# Substitutions in a minibinder against human YbeY

The target is the human endoribonuclease YbeY.

Target sequence: MSLVIRNLQRVIPIRRAPLRSKIEIVRRILGVQKFDLGIICVDNKNIQHINRIYRDRNVPTDVLSFPFHEHLKAGEFPQPDFPDDYNLGDIFLGVEYIFHQCKENEDYNDVLTVTATHGLCHLLGFTHGTEAEWQQMFQKEKAVLDELGRRTGTRLQPLTRGLFGGS

Starting binder sequence: SEEEARRRLREAREYAERSRRGGGSIDELIRKLRRLTIAYRRAGNFVELYFHLLAIMAAWAELRRGPSPERERRVQRQLDEAIAAMAAIENQ

In silico complex, binder last:
């Protein structure tokens, strides 16, 4: 089963091989390497267009996830009946948006990895609409990123941020 | 394979034409189009197909939330556009 990374923009240079390497590790950590996955890197214009089509919001954003398995509960593993359904769906990664939101003290490639991991969690049914859902997603993201960081020698923080238990 | 991808494209287009005539299910069409995106993930026309898939999904979701003649026409327009795009790819 395959990870496909498509770069459909020329505004921001993207190094696909390092990103692929990190996301392959994330897929193994999550236990979903049997499933196809698409990551599509787009500029502000294209992700704004997608956001308008699907969410009726005419603004760019950092990530939009389109799960193949729409009704997973967080922590459930997809159990497809057919080989063609071994597909998590696609993550549209707003690489231009992310670049311009990236702070001076942040590594752009790390933020890309964190954002893609966040999108992968959404493909697996994690959400953050309630405090309990937020806590569950944060813990999952942190566990994955901590494990990725140990393998790659980096320190990564979840995109699902904010205080829980602390405020 | 390439031949399998072409077969799936033709089947999806034919199903979309049936759905436009009321003979098929939009939910089933969406499933067929999702499987088609796997086959075309590396092709140059992948993004165009994906935009049509998303447009159909959005129009269908809106119609289900509140049926109206305008929302029905929107679904029909998205089907027409997707059919034309798939036919154009078939002719490449």
């Amino acid at each position: 089963m395959s990870l496909v990374i498509r770069n459909l923009q020329r505004v921001i240079p993207i190094r696909r091989a390092p990103l692929r390497s990190k996301i392959e590790i994330v897929r193994r950590i999550l236990g979903v390497q049997k499933f196809d996955l698409g990551i599509i890197c787009v500029d502000n214009k294209n992700i704004q267009h997608i956001n308008r089509i699907y969410r009726d919001r005419n603004v760019p954003t950092d990530v939009l996830s389109f799960p193949f398995h729409e009704h997973l509960k967080a922590g459930e593993f997809p159990q497809p009946d057919f080989p063609d359904d071994y597909n998590l769906g696609d993550i549209f990664l707003g690489v231009e948006y992310i670049f311009h939101q990236c702070k001076e003290n942040e590594d752009y490639n790390d933020v890309l990895t964190v954002t893609a991991t966040h999108g992968l969690c959404h493909l697996l049914g994690f959400t953050h609409g309630t405090e309990a859902e937020w806590q569950q997603m944060f813990q999952k993201e942190k566990a994955v990123l901590d494990e990725l960081g140990r393998r790659t020698g980096t320190r990564l923080q979840p995109l699902t941020r904010g205080l829980f238990g602390g405020s | 394979s390439e031949e399998e991808a072409r077969r799936r494209l033709r089947e999806a287009r034919e199903y979309a034409e049936r759905s436009r005539r009321g003979g098929g299910s939009i939910d089933e069409l969406i499933r067929k189009l999702r499987r088609l995106t796997i086959a075309y993930r590396r092709a140059g026309n992948f993004v165009e197909l994906y935009f049509h898939l998303l447009a159909i999904m959005a129009a269908w979701a809106e119609l289900r939330r509140g049926p109206s003649p305008e929302r029905e026409r929107r679904v029909q327009r998205q089907l027409d556009e997707a059919i034309a795009a798939m036919a154009a790819i078939e002719n490449q």

All structures and outcomes described here are computed predictions that have not been verified by measurement.

## Round 1: Arg8Glu + Leu54Tyr

Applied to the starting binder, Arg8Glu + Leu54Tyr is predicted to be strongly detrimental to binding. Arg8, in the binder's first helix, forms a salt bridge with target Asp84, which glutamate cannot maintain. Leu54, in helix 3, rests against target Tyr54 and Phe66, whereas the new tyrosine keeps only Phe66. The binder also shifts and loses its salt bridges to target Glu70 and Asp85. Either substitution could contribute, and the starting sequence remains the working design.

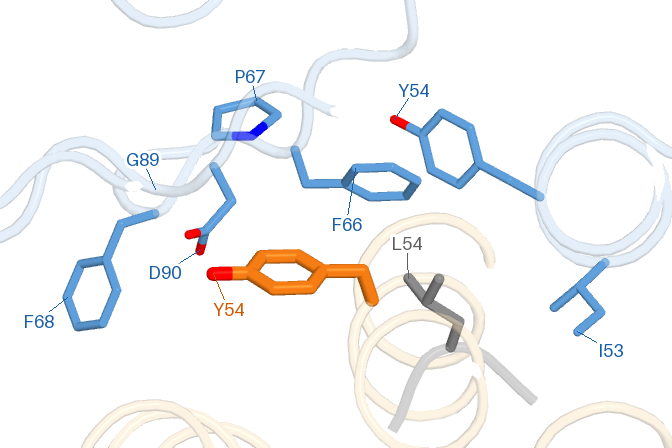
Binder Leu54Tyr, with the old side chain in gray, the new one in orange, and target residues including Tyr54, Phe66 and Asp90 in blue. Only one of the repeated predictions is pictured each time, with dashes for its possible hydrogen bonds; the text follows the consensus of the predictions, so the two can differ.

## Round 2: Arg35His

With Arg35His, the binder ends up with weaker predicted binding. Arg35, in helix 2, lies against target Phe68 and pairs with target Asp85. Histidine only contacts target Asp84, and binder Arg8 loses its salt bridge to that residue. A shorter, mostly uncharged side chain probably suits this acidic loop poorly, and arginine stays.

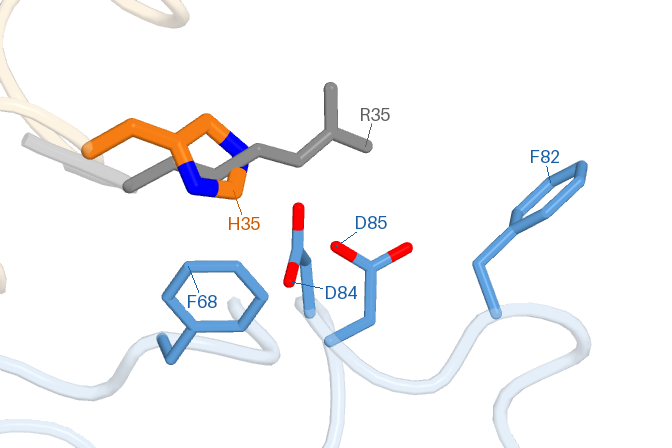
Binder Arg35His beside target Phe68, Phe82, Asp84 and Asp85.

## Round 3: Thr37Lys + Leu54Ile

When Thr37Lys + Leu54Ile is modeled, the complex is destabilized. Thr37, in helix 2, only grazes target Asp90, while lysine forms a salt bridge with target Asp36 and touches Asp84. Binder Ile54 keeps leucine's partners and adds target Ile53. However, the binder shifts, and its Arg41 loses contact with target Val4 and Gly38. The new contacts may come at the expense of the original fit, and neither substitution is kept.

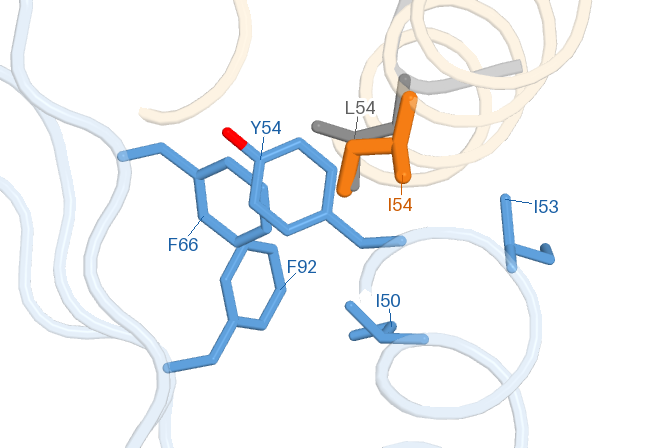
Binder Leu54Ile among target Ile50, Ile53, Tyr54, Phe66 and Phe92.

## Round 4: Leu54Val

The Leu54Val variant is expected to bind the target less well. Valine retains target Phe66 but exchanges Tyr54 for Phe92 as the binder moves, and the salt bridge from binder Arg8 to target Asp84 disappears. Valine is shorter than leucine and branches closer to the backbone, so it probably cannot fill the same space. Leucine stays.

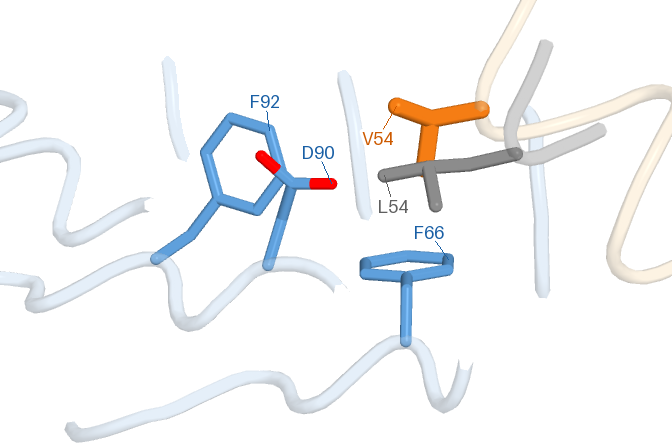
Binder Leu54Val near target Phe66, Asp90 and Phe92, with the old binder superimposed on the new pose.

## Round 5: Arg34Ile

If Arg34Ile is made, the binder is predicted to bind far worse. Arg34, in helix 2, engages a target loop by hydrogen bonding to the Pro67 backbone, lying along Phe68 and pairing with Glu70. Isoleucine can supply neither polar interaction. The binder docks differently, with Ile34 against target Ile50, Tyr54 and Phe66, which suggests that the loop contacts help set its orientation. The substitution is dropped.

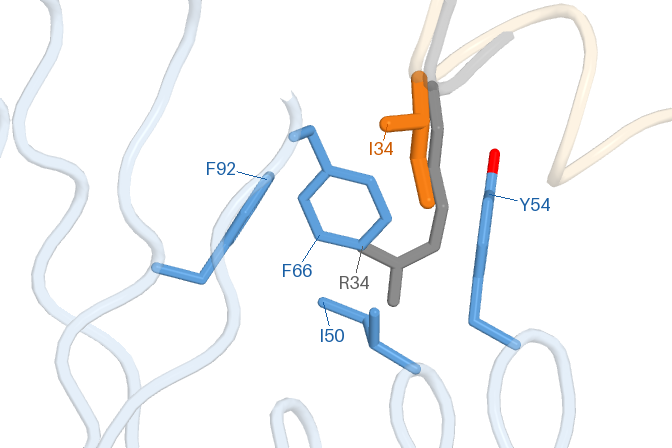
Binder Arg34Ile near target Ile50, Tyr54, Phe66 and Phe92, with the old binder superimposed on the new pose.

## Round 6: Glu2Asp + Thr37Gln

Applied to the working design, Glu2Asp + Thr37Gln is predicted to be neutral for binding. Binder position 2, in helix 1, has no lasting target contact with either side chain, and Gln37 gives up only threonine's marginal contact with target Asp90. Elsewhere, binder Arg31 gains a salt bridge to target Asp85, perhaps offsetting the one that binder Arg34 loses. The pair is not carried forward.

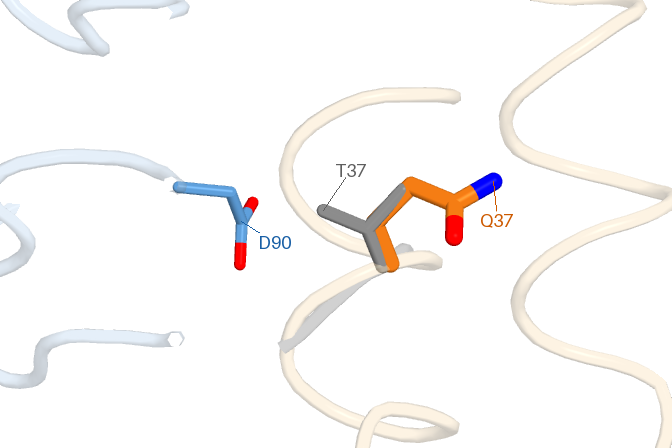
Binder Thr37Gln near target Asp90.

## Round 7: Tyr50His

As for Tyr50His, predicted binding ends up about as good as before. Tyr50, in helix 3, touches target Asp90 and Phe92 and hydrogen bonds to the aspartate. Histidine loses that bond but sits against target Phe66 and Phe92. A ring on this aromatic patch may therefore matter more than the hydroxyl group. The working design keeps tyrosine.

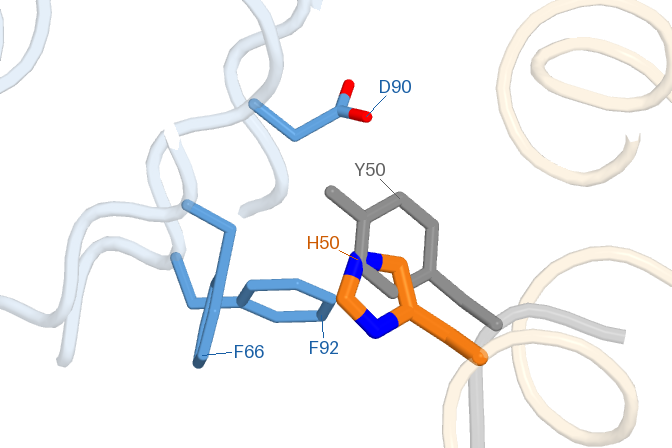
Binder Tyr50His beside target Phe66, Asp90 and Phe92.

## Round 8: Leu54Tyr

When Leu54Tyr is modeled alone, the complex is greatly destabilized. The new ring contacts target Phe66 and Phe92 but loses target Tyr54. Farther away, binder Arg41 and Ala43 lose their hydrogen bonds to target Asn87 and Arg6, respectively. Tyrosine is probably too bulky or polar for leucine's site and is rejected. It could account for the result of round 1, although that does not show Arg8Glu to be harmless.

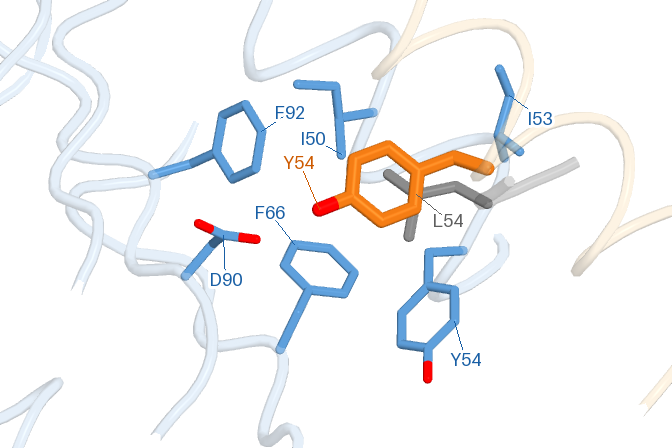
Binder Leu54Tyr among target residues including Ile53, Tyr54, Phe66 and Phe92.

## Round 9: Leu33Phe

The Leu33Phe variant is expected to bind the target better. Position 33 lies in binder helix 2, and neither side chain makes a persistent contact with the target. The only change at the interface is that binder Arg35 leaves target Phe68, so the contacts do not explain the gain. Phe33 enters the working design.

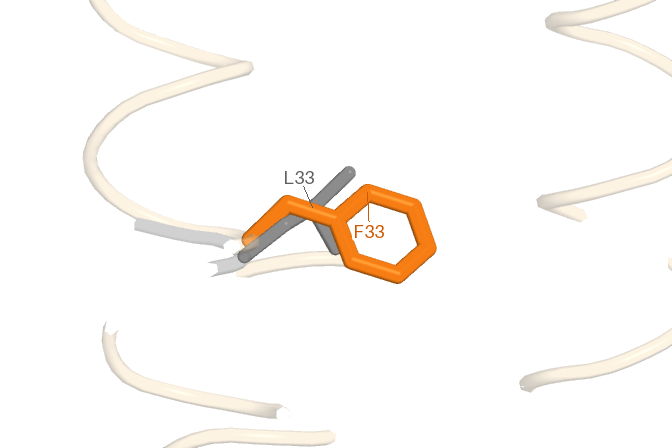
Binder Leu33Phe, with no target residue near enough to be shown.

## Round 10: Ile38Leu

If Ile38Leu is made, predicted binding weakens. In the working design, Ile38 of helix 2 touches target Phe68 and Asn87. Leucine keeps Asn87 but trades the aromatic ring for target Asp36, plausibly a poorer neighbor for a hydrocarbon side chain. Binder Arg34 also loses contact with target Phe68, and binder Phe51 with target His49. The substitution is set aside.

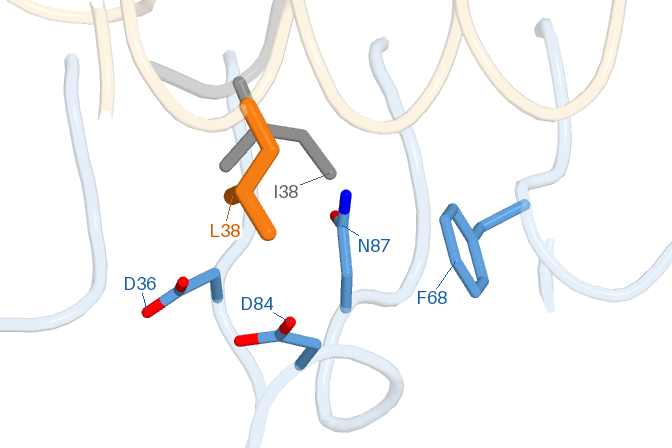
Binder Ile38Leu near target Asp36, Phe68, Asp84 and Asn87.

## Round 11: Arg34Lys + Ala43Ser

Applied to this binder, Arg34Lys + Ala43Ser is predicted to be beneficial for binding. Lysine preserves arginine's interactions with target Pro67 and Phe68 and its salt bridge to Glu70, and adds a hydrogen bond to the Phe68 backbone. Ser43, in the loop after binder helix 2, makes the same backbone hydrogen bond to target Arg6 as alanine. Binder Arg35 regains target Phe68, and binder Ala58 meets target Tyr54.

Lysine's added hydrogen bond is a plausible contributor, but neither substitution is tested alone. Both join Phe33 in the working design.

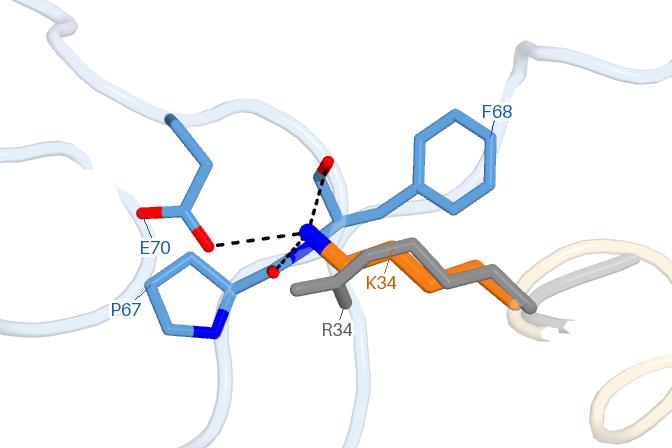
Binder Arg34Lys beside target Pro67, Phe68 and Glu70.

## Round 12: Phe51Met

With Phe51Met, the binder ends up binding about as well as before in the model. Phe51, in helix 3, leans on His49, Ile50 and Ile53 of a target helix. Methionine loses the histidine but covers both isoleucines, so a flexible nonpolar chain seems an adequate substitute for the ring. Phenylalanine is retained.

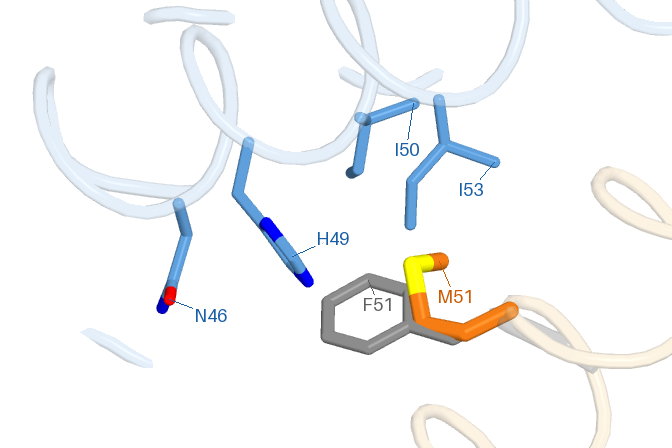
Binder Phe51Met near target Asn46, His49, Ile50 and Ile53.

## Round 13: Phe33Leu + Ile38Ala

When Phe33Leu + Ile38Ala is modeled, the complex is slightly stabilized. Binder position 33 returns to leucine, still without a lasting target contact. Ala38 gives up isoleucine's contact with target Phe68 and only brushes Asn87. These contacts do not account for the small gain, but they suggest that position 38 needs little bulk. Both substitutions are carried forward, although their separate effects are unknown.

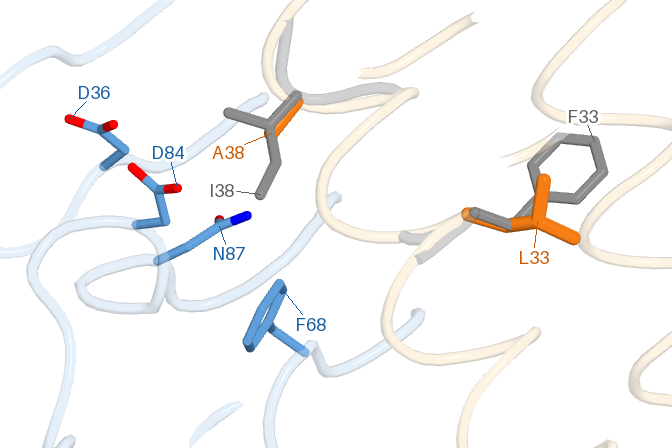
Binder Ile38Ala and Phe33Leu, shown with target Asp36, Phe68, Asp84 and Asn87.

## Round 14: Arg8His + Phe46Tyr

The Arg8His + Phe46Tyr variant is expected to bind worse. Binder His8 scarcely reaches target Asp84, so arginine's salt bridge is lost. Tyr46, in helix 3, keeps phenylalanine's contact with target Ile40 and adds a hydrogen bond to target Asp90. Meanwhile, binder Phe51 parts from target Ile53, and binder Leu54 from target Tyr54. The losses appear to outweigh the new bond, but the cost cannot be assigned to one substitution. Neither is kept.

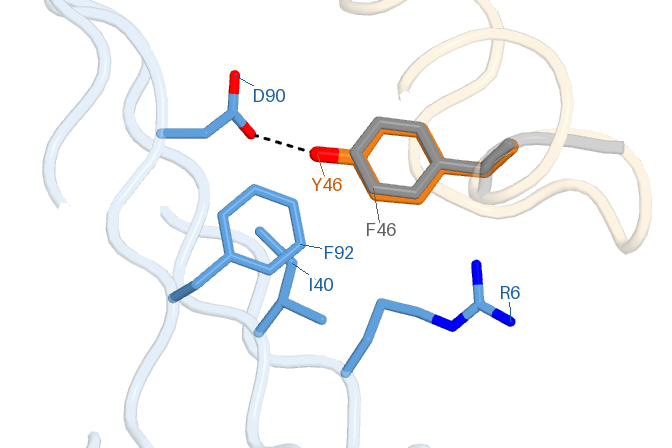
Binder Phe46Tyr near target Arg6, Ile40, Asp90 and Phe92.

## Round 15: Arg35Lys

If Arg35Lys is made, the binder is predicted to bind about equally well. Like arginine, lysine lies against target Phe68 and pairs with Asp85, and it also forms a salt bridge with Asp84. Together with the histidine result in round 2, this suggests that the position needs length and positive charge, which either residue supplies. Arg35 stays.

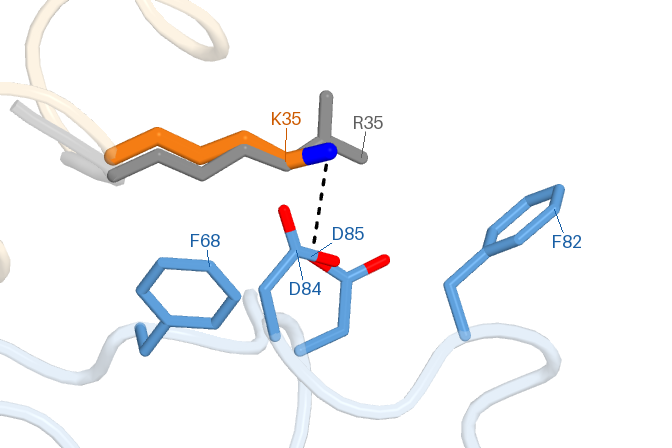
Binder Arg35Lys beside target Phe68, Phe82, Asp84 and Asp85.

## Round 16: Ala38Thr + Arg74Met

Applied to the working design, Ala38Thr + Arg74Met is predicted to be neutral for binding. Threonine turns alanine's faint contact with target Asn87 into a hydrogen bond. In binder helix 4, methionine loses arginine's glancing contact with target Ile53. The new bond may simply replace one with water, or the two effects may cancel. The working design is unchanged.

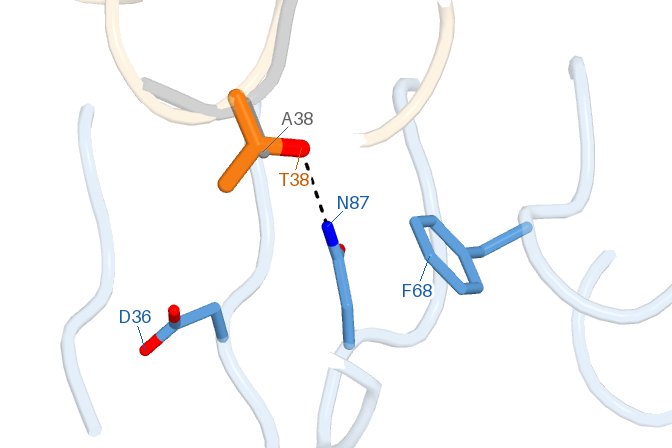
Binder Ala38Thr near target Asp36, Phe68 and Asn87.

## Round 17: Tyr50Leu + Phe51Lys

As for Tyr50Leu + Phe51Lys, predicted binding ends up weaker. Binder Tyr50 here contacts target Phe66, Asp90 and Phe92, whereas leucine keeps only Phe92 and cannot hydrogen bond to Asp90. Binder Lys51 retains phenylalanine's partners and adds hydrogen bonds to target Asn46 and His49, but binder Lys34 loses its bond to the target Pro67 backbone. Poorer coverage of the aromatic patch, a charge beside the target's isoleucines, or both may be responsible. The pair is rejected.

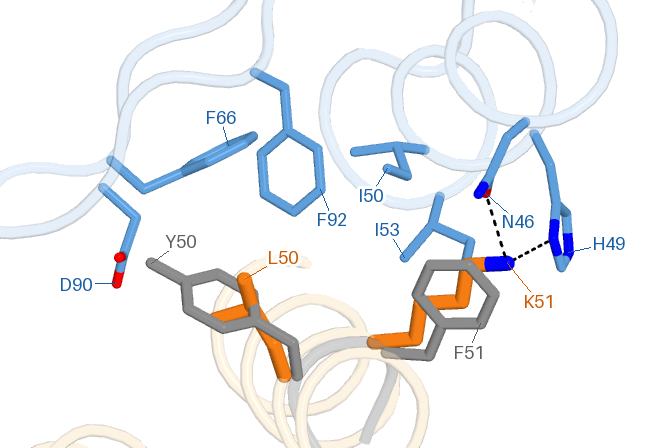
Binder Tyr50Leu and Phe51Lys among target residues including Asn46, His49, Phe66, Asp90 and Phe92.

## The final design

The best design overall is the working design from round 13. It differs from the start by Arg34Lys + Ile38Ala + Ala43Ser and is predicted to bind far better, with a confidently modeled interface.

Final binder sequence: SEEEARRRLREAREYAERSRRGGGSIDELIRKLKRLTAAYRRSGNFVELYFHLLAIMAAWAELRRGPSPERERRVQRQLDEAIAAMAAIENQ

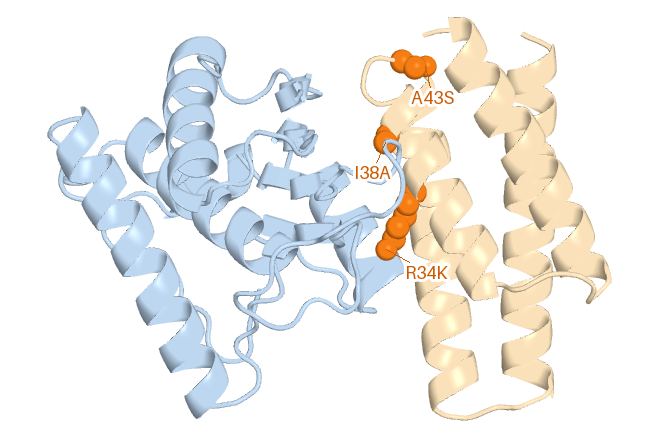
The whole final complex, with the target in pale blue, the binder in pale orange and the side chains that differ from the start as orange spheres.

## What YbeY wants from a binder

The predictions favor long, positively charged side chains facing the target's acidic loops. Binder Lys34 pairs with target Glu70 and bonds to the nearby backbone, arginine or lysine at binder position 35 reaches target Asp85, and binder Arg8 meets target Asp84. Binder Arg41, which is never varied, links target Asn87, Gly89 and Asp90, while the backbone at binder positions 41 and 43 holds target Arg6.

Along binder helix 3, the predictions favor a closely fitted, largely nonpolar face. Leucine is the preferred residue at position 54, against target Tyr54 and Phe66. Position 50 accepts a tyrosine or histidine ring, position 51 accepts phenylalanine or methionine, and Phe46 covers target Ile40. In helix 2, a small residue such as alanine or threonine suffices at position 38.

The predictions argue most strongly against tyrosine at binder position 54 and isoleucine at 34, and also against valine at 54, histidine at 35 and leucine at 38. Replacing Arg8 looks risky, although it is tested only alongside other substitutions. An extra hydrogen bond or salt bridge is not enough reason to expect tighter binding, especially when the binder shifts or gives up existing contacts.